Student: The target is archaeal V-type ATP synthase subunit F: MGELMMIASIGSQEFVRVFSAWGIKKTYIVQDNEEARKALWKCVEDNIRIAVVEEKFFDVIRRELKIIRNEVPEKAPIVVYLPGPSGEKLPYDPIDALVREAIGFDISRR
The starting minibinder is: QAKREAKRIAAFLENLKREVREEDDDPELLLIALEGFRHKARKTSGSDYREAWKLLAKLADKLR

Structure prediction before any mutation:
Amino acid sequence: MGELMMIASIGSQEFVRVFSAWGIKKTYIVQDNEEARKALWKCVEDNIRIAVVEEKFFDVIRRELKIIRNEVPEKAPIVVYLPGPSGEKLPYDPIDALVREAIGFDISRR
Amino acid sequence: QAKREAKRIAAFLENLKREVREEDDDPELLLIALEGFRHKARKTSGSDYREAWKLLAKLADKLR
Repeated sequence: MGELMMIASIGSQEFVRVFSAWGIKKTYIVQDNEEARKALWKCVEDNIRIAVVEEKFFDVIRRELKIIRNEVPEKAPIVVYLPGPSGEKLPYDPIDALVREAIGFDISRR
Repeated sequence: QAKREAKRIAAFLENLKREVREEDDDPELLLIALEGFRHKARKTSGSDYREAWKLLAKLADKLR
């Protein structure tokens, strides 16, 4: 039954092992942008509907999602970006950019 | 406090897991909940957030 939602995590081992311990068993451990890009395509292959991704991979994942949406739109996962375990954050807020692009304006700024 | 933030993250993970298991396919509600958590995470200092993740990793080892 947990497989019906098909939720996964993508990130460093420390990031994904926390989600795994709480029962989100699909994990993709990645160390760099190239591995993150490949993990996203693996999510498509594995029918992942929602992927929680370490936000440092935002640029590569956002770009690759556009390709996936053009090629296999019905298999593109919804991606949510969270700060990774280091505490470092992107200099801009990725969710604001995604909300503006994907579902329209939510706060009208920028 | 890092301990309080770790408990909040753990509570969020329990809610996320429960929403997934209830077979509710409404991604908008899940995205709203995730945005609320993401917003809180981005307001948390980097050091407190990093320490919270260390505590979560220790809890994860116990859950194995």
All structures and binding changes here come from computer predictions, not laboratory measurements.

Where does the mutant with binder replacements A6L, V20L and W53Y land relative to the starting design?

Tutor: Below it in predicted binding. Binder position 6 makes no steady contact either way, and L20 adds target G23 to its contact with I7. Y53 keeps the tryptophan's packing on target F15, V18 and P85 and adds a hydrogen bond to the F15 backbone. These contacts don't explain the decline.

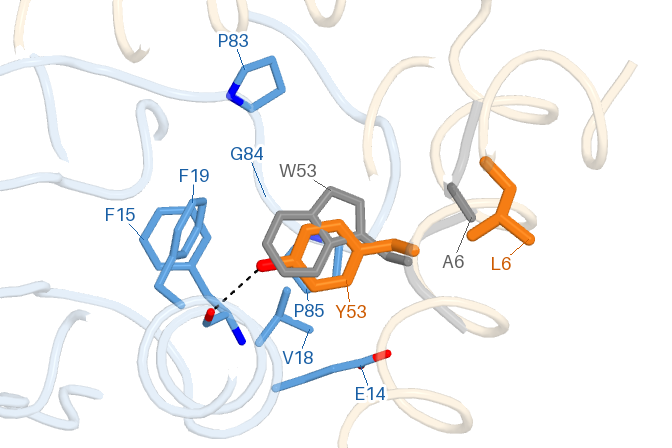
W53Y and A6L with target F15, V18 and P85, showing old side chains in gray, new ones in orange and target residues in blue. The close-ups each come from a single predicted structure, whose polar contacts are dashed; the text follows the consensus of the predictions, so the two can differ.

Student: Would K17N, P27V and W53Y be a step backward?

Tutor: Yes, predicted binding worsens. The shorter N17 keeps target W22 but loses G23, V27 only grazes the target, and Y53 keeps the tryptophan's partners. Binder E14 also loses its hydrogen bond to target W22, which may contribute.

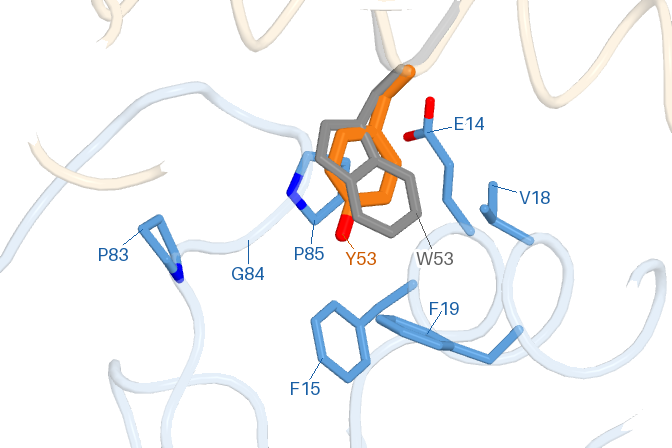
W53Y with target F15, V18 and P85.

Student: Does V20L alone hold the target more tightly?

Tutor: Seemingly not; the modelled grip stays similar, so V20 remains. Both side chains in the first helix rest on target I7, and leucine's extra reach to G23 appears to add little.

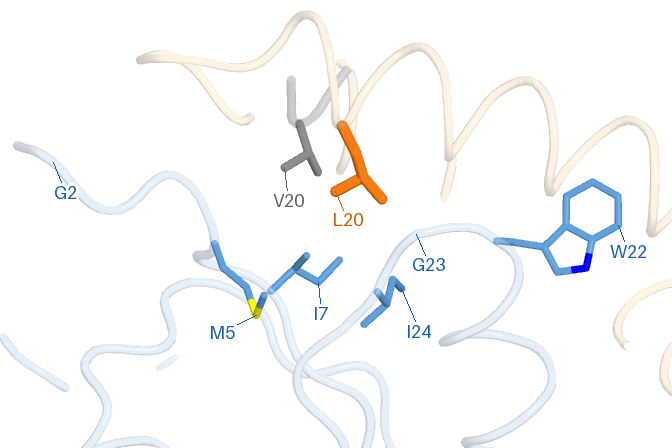
V20L with target I7 and G23.

Student: Do K17N, W53Y and A60G improve binding?

Tutor: No, it is predicted to weaken. N17 hydrogen-bonds to the target's W22 backbone, Y53 adds target E14, and position 60 stays marginal. However, binder L16 leaves target I7 and I24, and binder E14 loses its hydrogen bond. No single replacement can be blamed.

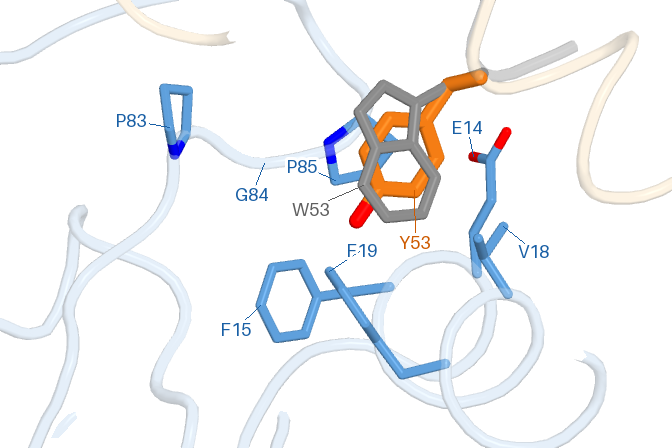
W53Y with target E14, F15, V18 and P85.

Student: I'm curious whether A41L, Y49L and W53Y leave the target more firmly bound.

Tutor: Yes, more firmly in the prediction, and this mutant becomes the incumbent. In the second helix, L41 reaches target L82 as well as P83. In the third, L49 moves to target G87, giving up tyrosine's hydrogen bond to the P83 backbone, and Y53 now makes that bond. The replacements may cooperate, since W53Y accompanies declines in the earlier combinations.

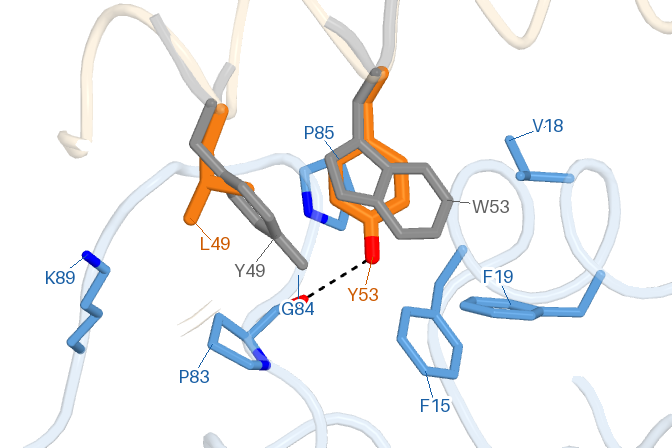
W53Y and Y49L with target F15, V18, P83, G84 and P85.

Student: Where does R42K with S45P and L59I land against that incumbent?

Tutor: Below it, by prediction. Binder R42 forms salt bridges with target E55 and D93 and hydrogen-bonds to the Y92 backbone. Of those links, lysine keeps only E55, plausibly because it lacks arginine's broad, branched tip. P45 still only brushes target K89, and I59 still meets target W22.

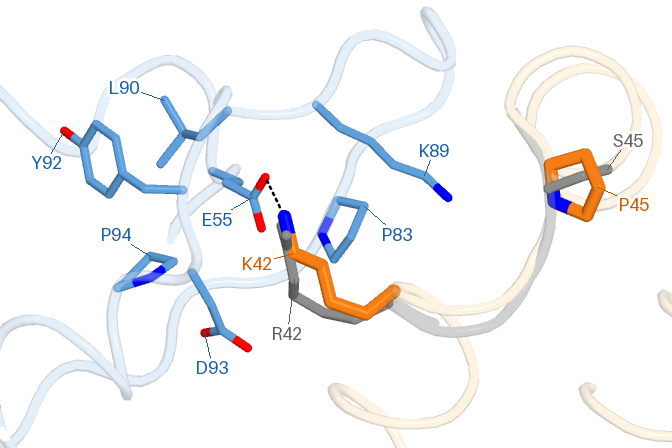
R42K and S45P with target E55, K89, Y92 and D93.

Student: Would A57V set the binder back?

Tutor: No, the prediction is more like standing still, and alanine stays. Valine trades a faint touch on target V18 for packing against E14, a charged partner that probably offers a hydrocarbon side chain little.

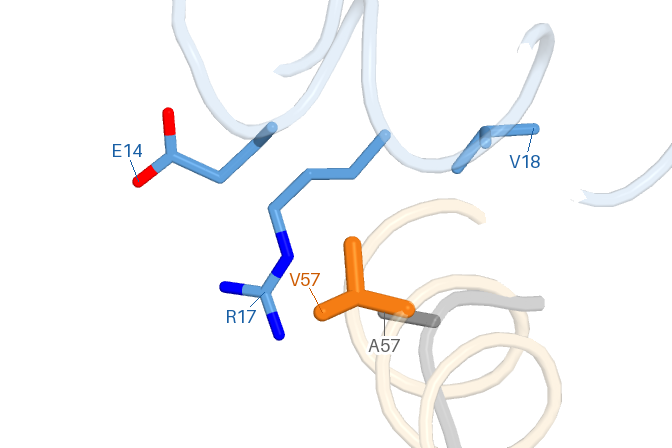
A57V with target E14 and V18.

Student: Does the mutant with E23A, A57E and A60G hold on more tightly?

Tutor: Seemingly yes; its predicted grip improves, and all three carry forward. In the binder's first loop, A23 settles against target M5, where glutamate has no steady contact. E57 forms a salt bridge with target R17, while G60 stays peripheral. Either new contact could help.

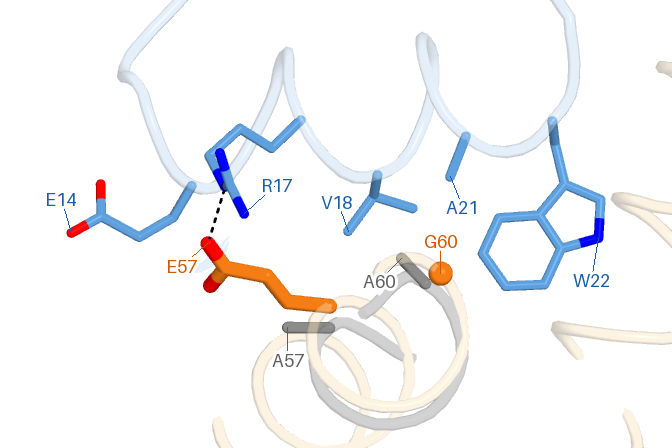
A57E and A60G with target R17, A21 and W22.

Student: Do E35Q, R42K and L56M make it bind better?

Tutor: No, predicted binding is far worse. K42 again loses target D93 and Y92, and Q35 loses a faint contact with target I95. M56 keeps target V18 but trades packing on W22 for a backbone hydrogen bond. The repeated decline casts suspicion on R42K without isolating it.

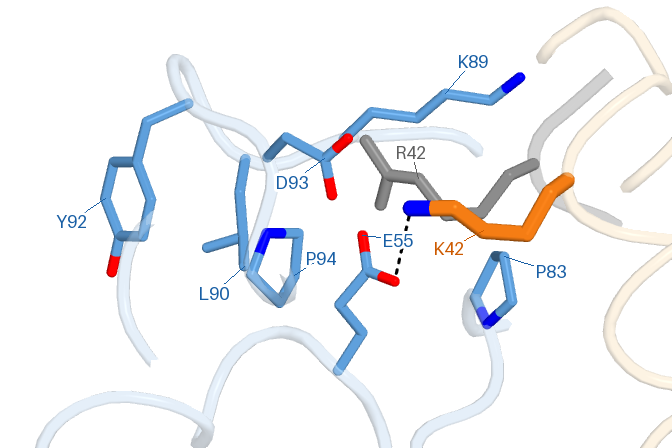
R42K with target E55, Y92 and D93.

Student: Do N15Q, D24M and P27V leave the target more firmly bound?

Tutor: No, much less firmly in the model. Position 15 stays off the interface, M24 picks up target M6, and V27 loses proline's packing on target R49. Binder L13 and L16 both leave target F19, so changing the loop and the start of the second helix may unsettle the first.

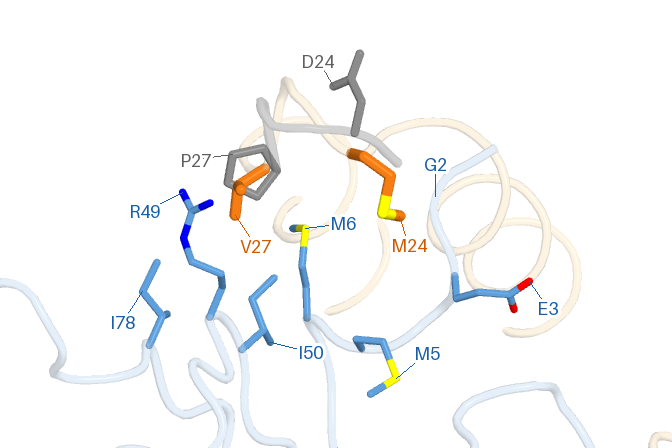
D24M and P27V with target M6, R49, I50 and I78.

Student: Where does E14L with F37Y and R50N land?

Tutor: Far below the incumbent in predicted binding. L14 loses glutamate's packing and hydrogen bond with target W22. Y37 loses phenylalanine's contacts with target F19 and L82, perhaps because a hydroxyl suits that oily patch poorly. N50 bonds to the target backbone at P85 instead of S86. Any of these could matter.

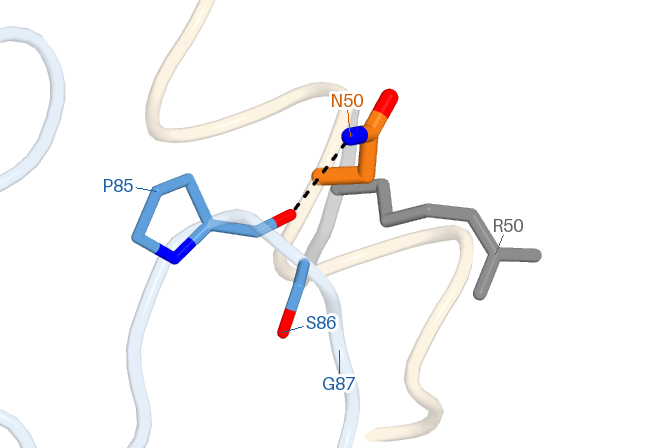
R50N with target P85 and S86.

Student: Would L13Y, D24E and K43E be a step backward?

Tutor: Yes, a large predicted one. Y13 gains hydrogen bonds to target V18 and W22 but abandons F19, while binder V20 leaves target I7. The bulkier ring may displace the first helix. E24 loses its faint contacts, and position 43 still only skims target K89.

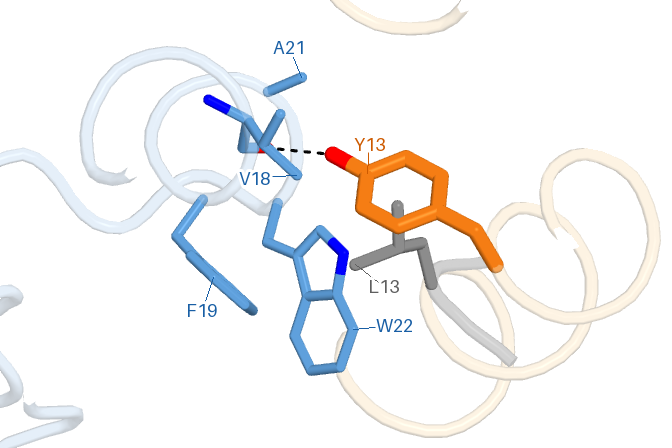
L13Y with target V18, F19 and W22.

Student: Does E57Q tighten the hold?

Tutor: Seemingly not; the modelled grip loosens. Glutamine is similar in size but uncharged, and both the salt bridge and the packing with target R17 disappear. Since alanine and valine perform alike here, negative charge looks like the useful feature.

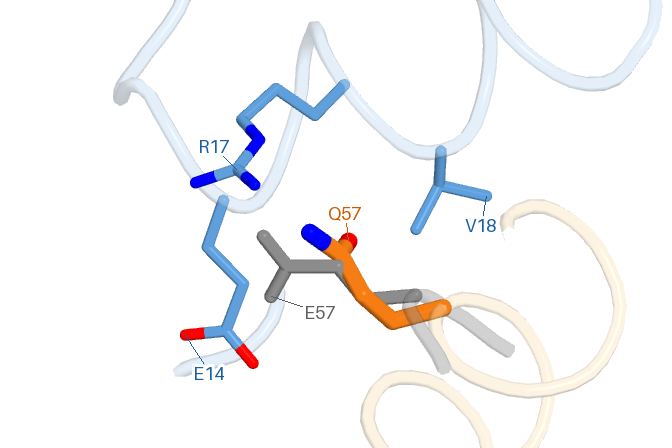
E57Q with target E14, R17 and V18.

Student: Do K17R, L31N and E35M raise binding?

Tutor: No, predicted binding falls. R17 keeps lysine's contact with target W22, and M35 gains packing on target I95. But polar N31 merely brushes target I50 and I78, hydrophobic strand residues that leucine sits against, making it a plausible culprit.

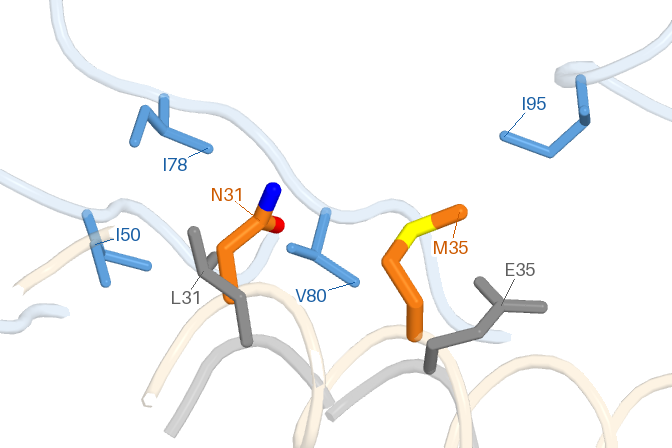
L31N and E35M with target I50, I78 and I95.

Student: I'm curious whether L30Y, E35D and L41F give a firmer complex.

Tutor: No, the prediction is far worse and yields no reliable binding arrangement, so the new contacts are unknown. In the incumbent, L30 lies on target M5 and I50, L41 lies on target L82 and P83, and E35 grazes target I95. The aromatic rings might crowd those sites.

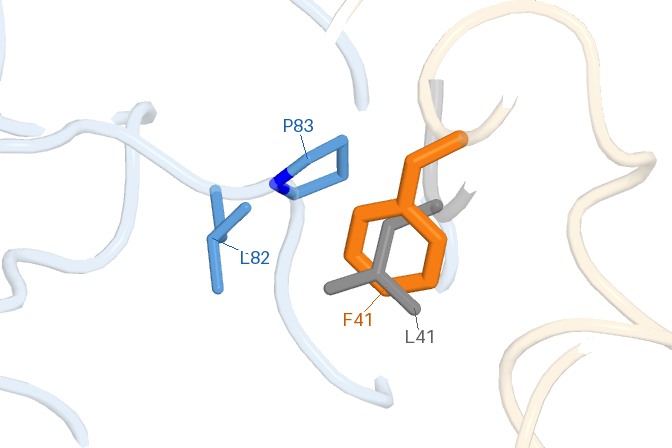
L41F with target L82 and P83.

Student: Where does D61K land?

Tutor: Above the incumbent in predicted binding, and it takes over. Near the end of the third helix, lysine gives up aspartate's salt bridge with target R17 and hardly touches A21. Elsewhere, binder A10 gains target W22 and binder R38 gains target V80, but other contacts vanish. The contacts don't clearly explain the improvement.

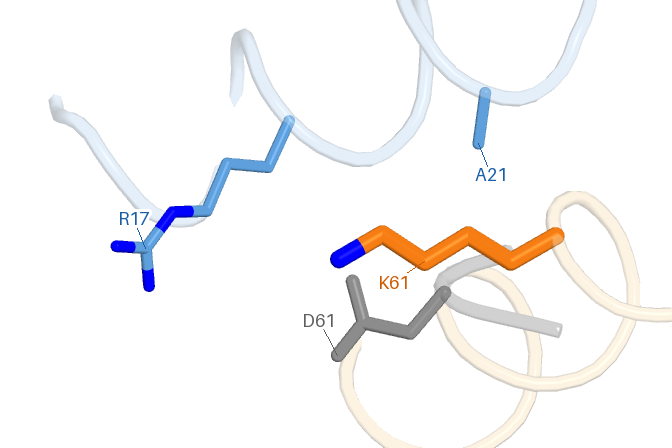
D61K with target R17 and A21.

Student: Would L31A be a step backward?

Tutor: Yes, predicted binding worsens sharply. Alanine keeps target I78 but no longer reaches I50. Together with the L31N mutant, this suggests the site needs a sizeable hydrophobic side chain.

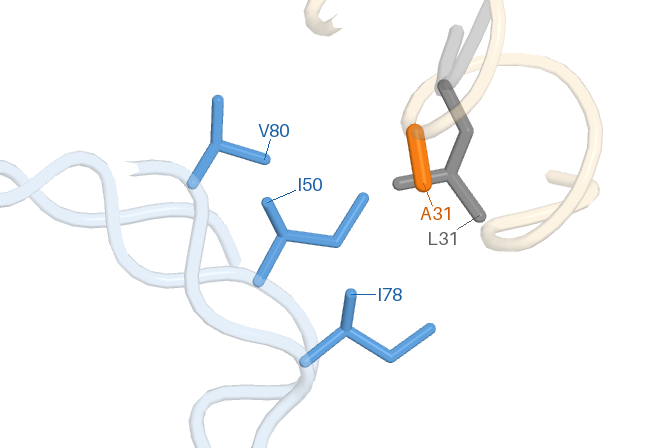
L31A with target I50, I78 and V80.

Student: Which design is best overall?

Tutor: The one carrying E23A, A41L, Y49L, W53Y, A57E, A60G and D61K. It is predicted to bind far better than the start, with a confidently modelled interface.
Its sequence is: QAKREAKRIAAFLENLKREVREADDDPELLLIALEGFRHKLRKTSGSDLREAYKLLEKLGKKLR

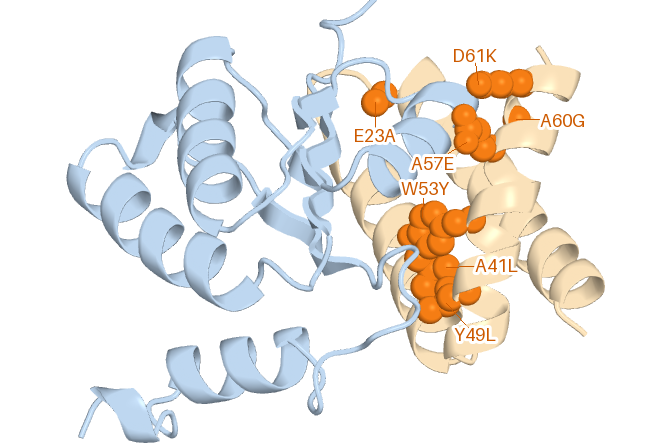
The whole final complex, with the target pale blue, the binder pale orange and side chains that differ from the start as orange spheres.

Student: What does this target want from a binder?

Tutor: The predictions favor a hydrophobic second helix: binder L30, L31, L34, F37 and L41 cover target I50, V52, I78, V80, L82 and F19, with the clearest evidence for leucine at 31. Beside them, binder R38 and R42 pair with target D93, and R42 also with E55.

The outer helices flank target W22 through residues including binder L13, E14, K17, L59 and L63. The favored third helix has Y53 on target F15 and V18, bonding to the P83 backbone when accompanied by L41 and L49. It also has glutamate at 57 facing target R17, and lysine rather than aspartate at 61.

The predictions argue against shrinking binder L31 or neutralizing E57. More tentatively, because the evidence comes from combinations, they disfavor asparagine at 31, lysine at 42, and new or larger aromatic side chains at 13, 30, 37 and 41.